Mutating a minibinder against a Planctomycetia DUF2262 protein

A tyrosine at the very end of the target chain marked the binding site, where both helices of the starting minibinder lay against it. The target was a DUF2262 domain-containing protein from Planctomycetia, possibly a single domain of it. All structures and binding outcomes here were computed predictions, and none was measured in an experiment.

Target sequence: MGGSKVNTKFDGIHWDEHFQTFVADRNFNGQTVGFTFDTNQIRSDELLASLTPTANRIWMTHNSWFKKFRDFVAADRLSQFRTLLSQEDPPQTITAKQIRDSLICPYMITIRPLDDSDTVRIDFNGGGHDWGGSDTRLSDYHVEASATIEDGFDDATIYTY

Starting binder, 63 residues: MEPKYVTAYKRNGEWVVEPNEDVKDYSLIVDELIELIKETDDPELKDALKRALALAMHKARKQ

The predicted pose of the binder on its target:
Amino acid sequence: MGGSKVNTKFDGIHWDEHFQTFVADRNFNGQTVGFTFDTNQIRSDELLASLTPTANRIWMTHNSWFKKFRDFVAADRLSQFRTLLSQEDPPQTITAKQIRDSLICPYMITIRPLDDSDTVRIDFNGGGHDWGGSDTRLSDYHVEASATIEDGFDDATIYTY
Amino acid sequence: MEPKYVTAYKRNGEWVVEPNEDVKDYSLIVDELIELIKETDDPELKDALKRALALAMHKARKQ
């Protein structure tokens, strides 16, 4: 196994008839991280096979990818988070560290093709976790950050629950 | 709670969250998932609902 690259299957993928997508689960420190493989609602092993190498790379290096996720979102969205929290009753504030601490891992990662063929896009979805409930400031927010393997993250969006 | 558009149940000790078979409008599923997330105190169920919400939001954007 040493220095050879094996195209390792991403185990546990199945077709979800209700969402019309391929899905698999992974566990990170007791939390489920869902993987979704977007084949444009087509149940095709060939289309799936084009996405699984990317998912395997992300999972094999997930500590690095999770750090990229939280660092990017905290840097890119700090100002928007502060604006949103300042509008709450009572008004709240937040630091970049507190954002990073609430995004330790995503709860879902989506792998999808780009129209220009060989590149896949990766979406991380995360939010404030109620990990024993000590800081719930971000629990009403859902974050989606997008990346490619080559360039890392370049976009993040905040959604309100 | 008695949801109209989404079913949540345990399978092998893990929460499964699915849109109901007869529901075609993912916007309705999104709205109900948001309500369920706000009402749920169980952190494992809340996490499963959030994963379903991300899928439903993706579908709603494409419909």

That tyrosine, target Tyr161, touched Ile34, Ile37 and Lys38 of binder helix 1 and Lys50 and Leu53 of helix 2. Helix 2 also crossed the target's strands and reached its Phe19 loop. Every mutation was in the binder, and each mutant was compared with its parent, the best design up to then.

1. In strand 2, p.Glu14Leu and p.Glu18Lys replaced acids beside target Asp25 and His18, respectively. In helix 2, p.Leu55Phe enlarged a residue resting on target Phe19, Thr36 and Met108, and p.Ala56Val one grazing Phe19. Together they were predicted to diminish binding greatly. No reliable pose emerged, so crowding near Phe19 was only a possibility.

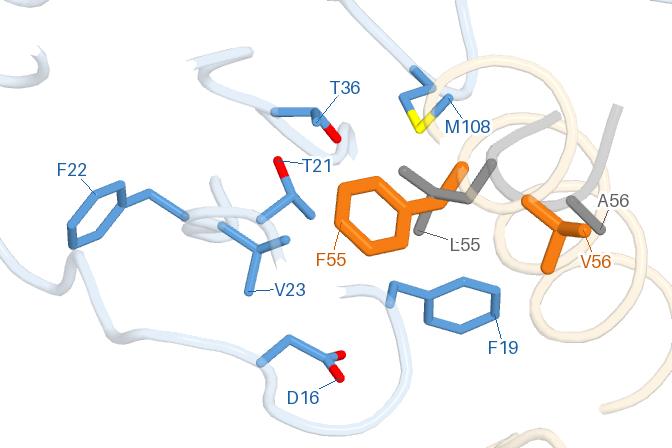
Mutations p.Leu55Phe and p.Ala56Val overlaid on the parent's pose, with old side chains gray, new ones orange, and target residues including Phe19, Thr36 and Met108 blue. In every panel, a dashed line is a polar contact in that particular model; a bond that most other predictions lack is treated as absent in the text.

2. On its own, p.Glu18Arg reversed the strand 2 charge lying against target His18. Predicted binding diminished. The arginine found no lasting partner, the binder shifted, and its Pro19 and Tyr26 lost contacts with the target's His18–Phe19 loop, which perhaps accommodated a long cation poorly.

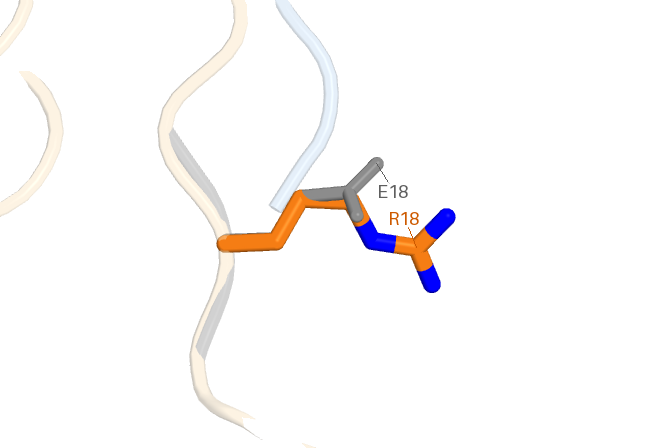
Mutation p.Glu18Arg, with the parent overlaid on the mutant's pose and no target residue near enough to draw.

3. This mutant combined p.Lys38Leu and p.Lys50Met, at lysines touching target Tyr161, with p.Asp47Asn, at the fringe of target Gln31 and His129, and p.Leu55Asp, over target Phe19, Thr36 and Met108. Modelled binding diminished sharply, and the binder could not be placed with confidence. Burying a carboxylate at position 55 was a plausible cost, though not one tested alone.

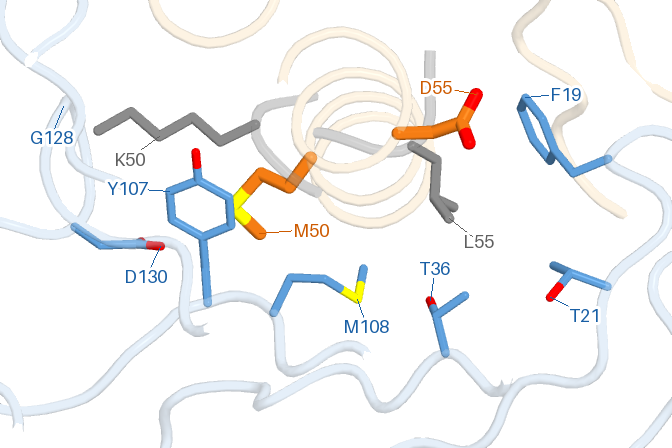
Mutations p.Lys50Met and p.Leu55Asp with target Phe19, Thr36, Tyr107 and Met108.

4. In helix 2, p.Arg51Glu replaced an arginine lying along target Thr32 and Tyr107. It was predicted to diminish binding. The glutamate kept Thr32 but sat near target Asp25, suggesting charge repulsion. The pose shifted, and binder Ile37 and Lys50 left target Tyr161.

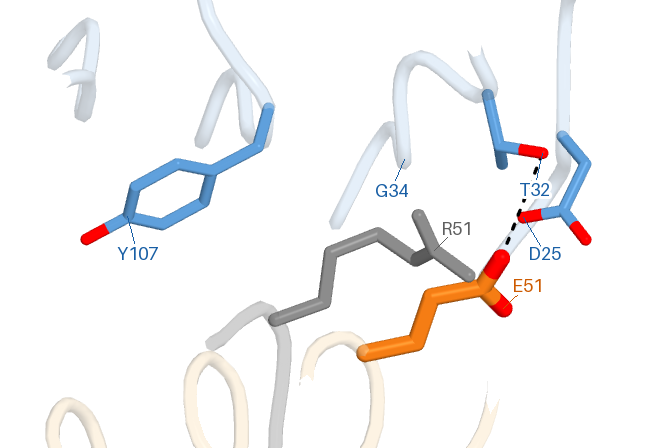
Mutation p.Arg51Glu with target Asp25, Thr32 and Tyr107.

5. Here p.Glu18Leu and p.Tyr26Leu altered contacts with the target's His18 loop, including a hydrogen bond to its backbone. Alongside came p.Lys50Glu, against target Tyr107 and Tyr161, and p.Arg61Lys, at a salt bridge to target Glu144. The set diminished predicted binding. Without a dependable pose, the cause remained unresolved.

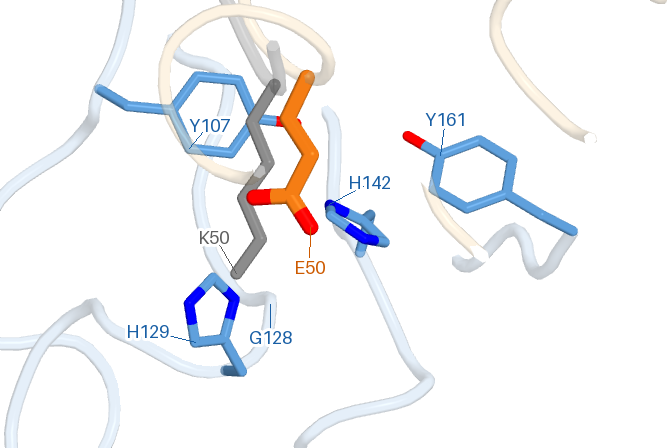
Mutation p.Lys50Glu with target Tyr107, His142 and Tyr161.

6. With p.Arg51Tyr, an aromatic ring replaced the arginine resting on target Thr32 and Tyr107. Binding was predicted to diminish. The tyrosine hydrogen-bonded to target Asp25 and met Gly34 and Met108, while binder Lys59 lost its bond to the target Gln20 backbone. The new contacts apparently did not repay those surrendered.

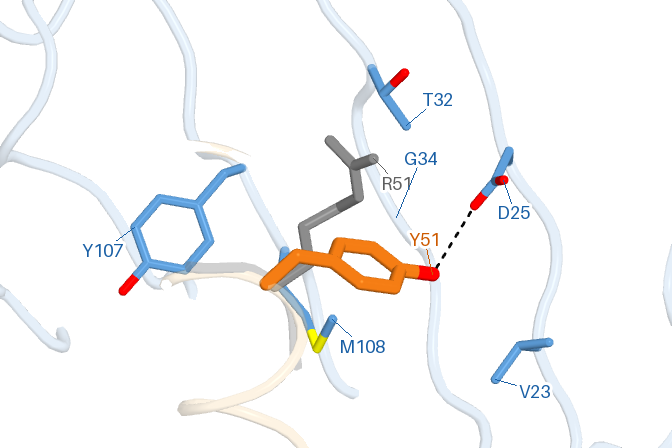
Mutation p.Arg51Tyr with target Asp25, Gly34, Tyr107 and Met108.

7. Near the end of helix 2, p.Arg61Ser removed the arginine paired with target Glu144. This diminished computed binding. Serine made no stable contact, and binder Lys50 slipped off target Tyr161. A short, neutral side chain could not replace the salt bridge, which probably explained the loss.

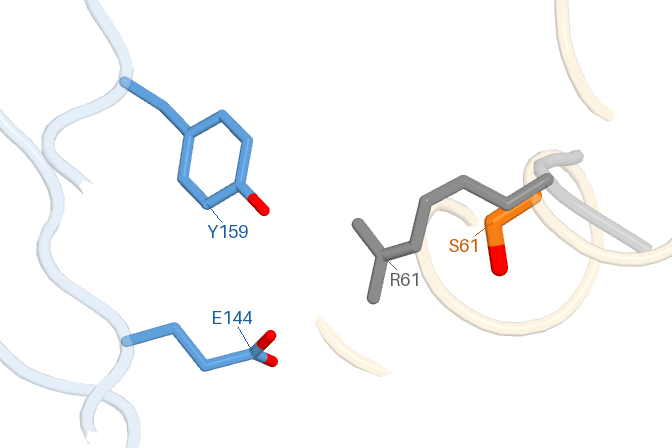
Mutation p.Arg61Ser with target Glu144 and Tyr159.

8. The mutation p.Ile37Val trimmed a contact with target Tyr161, and p.Lys62Arg altered the salt bridge to target Asp38. With them, p.Asp47Phe added a ring near target Gln31 and His129, and p.Leu55Phe another over target Phe19, Thr36 and Met108. Predicted binding was greatly diminished, with no trustworthy pose. Sharing Phe55 with mutant 1 suggested excess bulk there, without proving it.

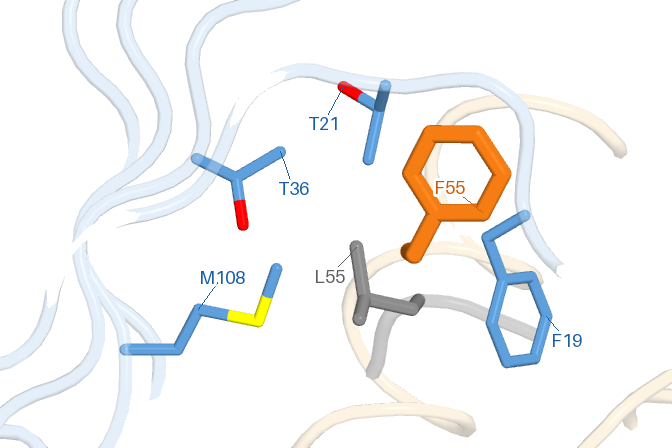
Mutation p.Leu55Phe with target Phe19, Thr21, Thr36 and Met108.

9. In helix 2, p.Lys59Val removed a lysine that leaned on target Phe19 and hydrogen-bonded to the backbone of Phe19 and Gln20. Predicted binding was essentially unchanged, and the parent stayed. Valine only brushed target Phe19 and Gln41, so the lysine's bonds seemed to offer little net benefit.

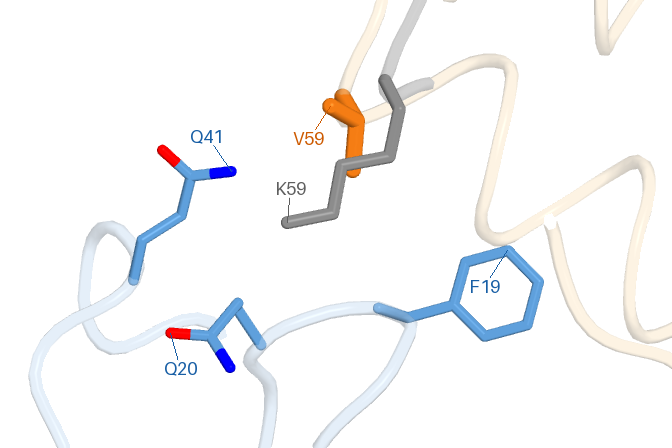
Mutation p.Lys59Val with target Phe19, Gln20 and Gln41.

10. This mutant joined p.Pro19Thr, against target His18 and Phe19, and p.Asp47Glu, near target Gln31 and His129, to p.His58Val and p.Arg61Lys, at the partners of target Asp38 and Glu144. It was predicted to diminish binding. In a shifted pose, Thr19 bonded to target His18 and Glu47 to target Thr32, while Lys61 paired with target Asp123 and Glu144 but approached Arg112. That repulsion, or valine's inability to bond to Asp38, may have outweighed the gains.

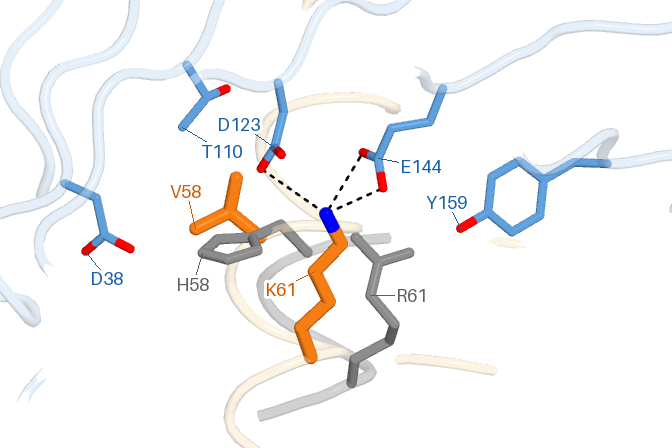
Mutations p.Arg61Lys and p.His58Val with target Asp38, Thr110, Asp123 and Glu144.

11. In strand 2, p.Glu18His exchanged the glutamate touching target His18 for an imidazole ring. The change was predicted to boost binding, and this mutant became the parent. The new histidine touched the same target residue, so the contacts offered no clear explanation, although two rings might have fitted together more snugly.

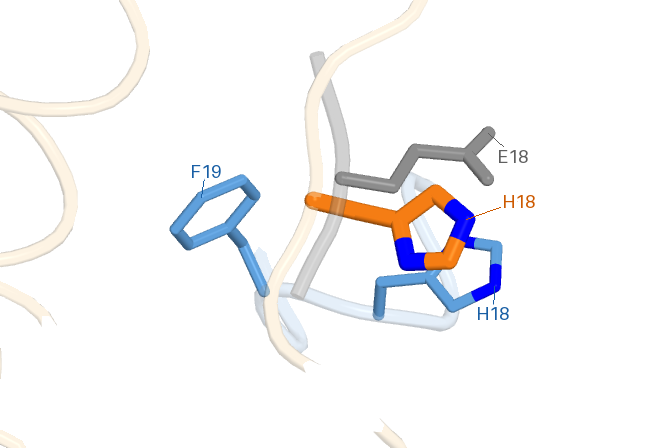
Mutation p.Glu18His with target His18 and Phe19.

12. With p.Leu55Asn, a polar amide replaced the leucine seated on target Phe19, Thr36 and Met108. Modelled binding diminished. The binder adopted a different pose, with Asn55 bonding to target His142 and touching Tyr161. Because the two side chains were similar in size, leucine's hydrophobicity had probably anchored the original arrangement.

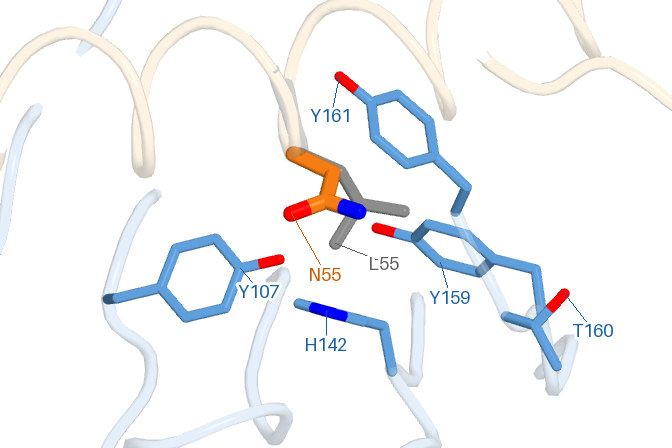
Mutation p.Leu55Asn, with the parent overlaid on the mutant's pose, near target His142, Tyr159 and Tyr161.

13. The mutation p.Lys59Leu replaced the lysine that touched target Phe19 and bonded to that loop's backbone. It was predicted to boost binding greatly and was carried forward. Leucine nestled against target Phe19 and Gln41. Binder Tyr26 traded Phe19 for a hydrogen bond to Gln41, and binder Leu55 traded target Met108 for Thr21. Since valine had made no difference, leucine's longer reach or greater helix propensity probably mattered beyond removal of the charge.

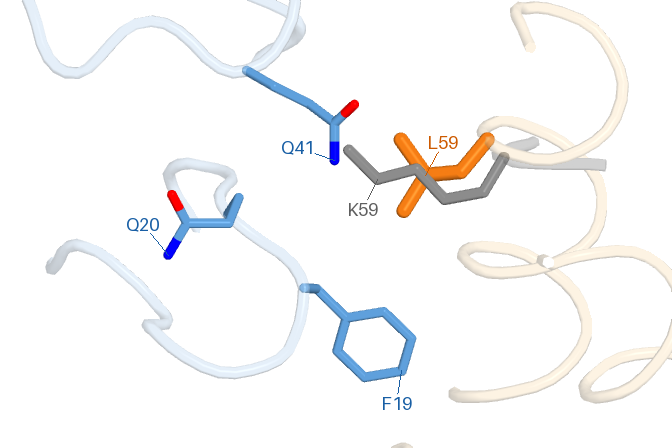
Mutation p.Lys59Leu with target Phe19, Gln20 and Gln41.

14. Early in helix 2, p.Asp47Glu lengthened an acid that now rested on target Trp131. Computed binding stayed about level, and the parent was retained. Glutamate kept Trp131 and added a hydrogen bond to target His129, perhaps worth little more than the bonds to water it replaced.

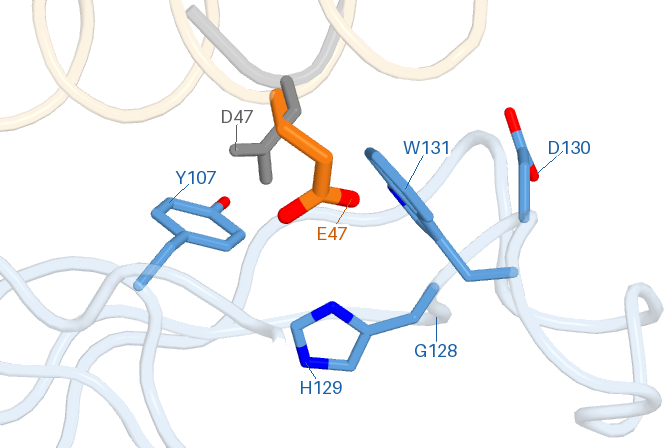
Mutation p.Asp47Glu with target Tyr107, His129 and Trp131.

15. Along helix 2, p.Arg51Met changed the contact with target Thr32 and Tyr107, and p.Leu55Glu that with target Phe19, Thr21 and Thr36. Meanwhile, p.Arg61Glu and p.Lys62Ala removed the cations paired with target Glu144 and Asp38. Predicted binding diminished steeply. Glu55 bonded to Thr36 but lay against nonpolar target Phe19 and Met108, Met51 made only glancing contacts, and positions 61 and 62 disengaged. Charge burial and the lost Glu144 bridge plausibly both contributed.

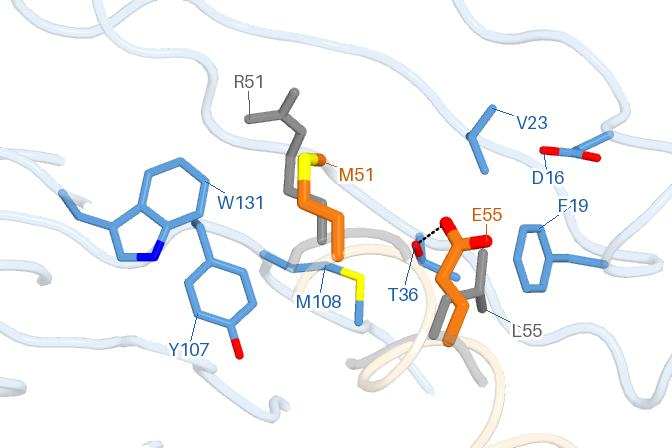
Mutations p.Leu55Glu and p.Arg51Met with target Phe19, Thr36, Tyr107 and Met108.

16. This mutant carried p.His18Tyr at the contact with target His18, p.Arg51Asn at target Thr32 and Tyr107, p.Met57Pro at target Tyr159, and p.Leu59Trp at target Phe19 and Gln41. The combination was predicted to diminish binding severely. No reliable pose showed why, but proline, lacking a backbone amide hydrogen, may have disrupted helix 2.

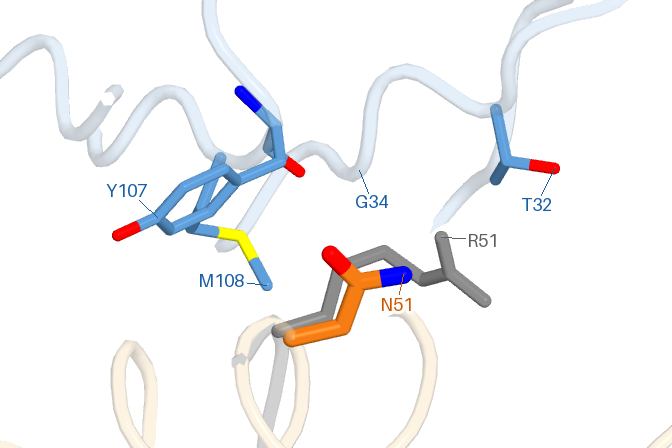
Mutation p.Arg51Asn overlaid on the parent's pose, with target Thr32, Tyr107 and Met108.

17. Here p.Ala8Met, at a strand 1 position without a regular target partner, accompanied p.Asp47Glu on target Trp131, p.Ala52Thr at the edge of target Phe19, and p.Leu53Phe on target Tyr161. They boosted predicted binding, and all passed into the new parent. Met8 remained unengaged, Glu47 added target Tyr107 and His129, Thr52 settled against Phe19, and Phe53 spanned target His142 and Tyr161. Since p.Asp47Glu alone had been neutral, fuller packing at 52 or 53 was a likely contributor, though neither was isolated.

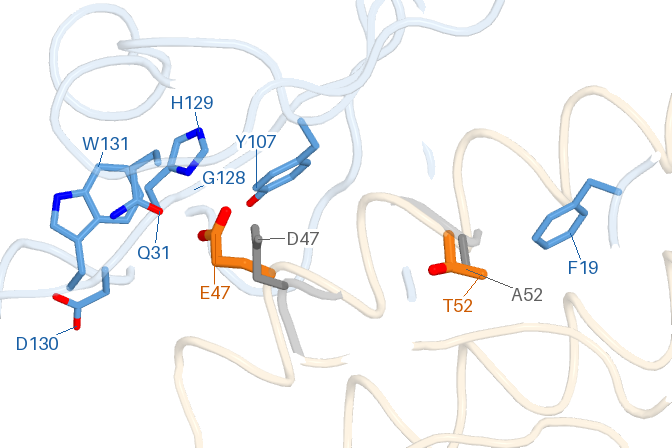
Mutations p.Asp47Glu and p.Ala52Thr with target Phe19, Tyr107, His129 and Trp131.

18. In helix 1, p.Tyr26Phe removed the hydroxyl bonded to target Gln41. It came with p.Pro43Asp near target Asp130, p.Glu47Arg at target Tyr107, His129 and Trp131, and p.Thr52Arg on target Phe19. Binding was predicted to diminish. Phe26 and Arg52 still touched Phe19 and Asp43 bonded to His129, but Arg47 turned to target Gln31 and Asp130. Binder Lys50 lost hydrogen bonds to target Tyr107 and Gly128, suggesting that a disturbed polar network shared the blame.

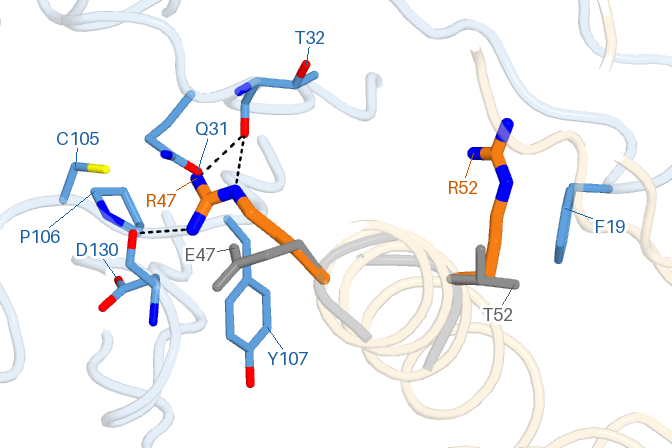
Mutations p.Glu47Arg and p.Thr52Arg with target Phe19, Gln31, Tyr107 and Asp130.

19. At the tip of helix 2, p.Lys62Ser removed a salt bridge to target Asp38 and a hydrogen bond to target Asn40. Predicted binding hardly moved, and the parent stayed. Serine held no persistent contact, so the lysine's bonds, probably exposed to water, appeared dispensable.

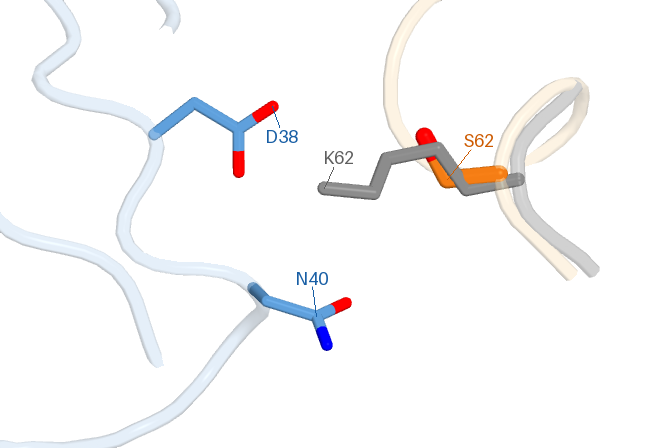
Mutation p.Lys62Ser with target Asp38 and Asn40.

The best design overall was mutant 17, carrying p.Ala8Met, p.Glu18His, p.Asp47Glu, p.Ala52Thr, p.Leu53Phe and p.Lys59Leu. Together these were predicted to boost binding greatly over the start, with a confidently modelled interface.

Final binder: MEPKYVTMYKRNGEWVVHPNEDVKDYSLIVDELIELIKETDDPELKEALKRTFALAMHLARKQ

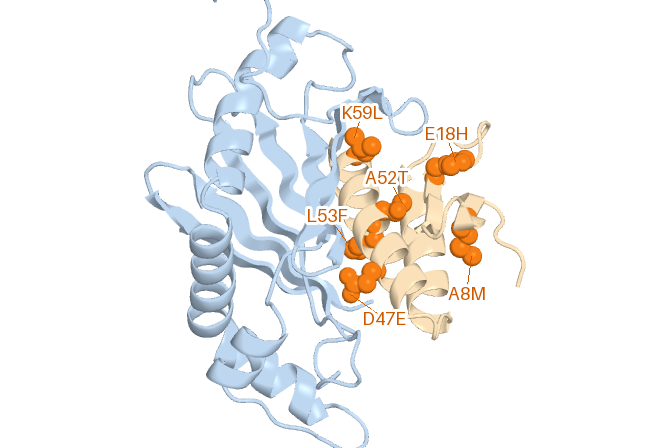
The final complex, with the target pale blue, the binder pale orange, and side chains differing from the start as orange spheres.

The predictions favored a binder that covered target Phe19 with medium-sized hydrophobic side chains, leucine at both 55 and 59, and met target His18 with histidine at 18. They also favored arginine at 51, along target Thr32 and Tyr107, and at 61, paired with target Glu144. Single mutations supported each of these choices.

Less directly, the models favored nonpolar packing around target Tyr161 and Tyr159, from binder Ile34, Ile37, Phe53 and Met57. Hydrogen bonds from binder Tyr26, Lys50 and His58 to target Gln41, Tyr107 and Asp38, respectively, complemented that packing. Binder position 47 accepted either acid, and 62 tolerated serine.

The predictions argued against a polar residue at binder position 55, arginine at 18, glutamate or tyrosine at 51, and serine at 61. On the weaker evidence of combined mutations, they also favored avoiding an acid or a bulky ring at 55 and proline in the middle of helix 2.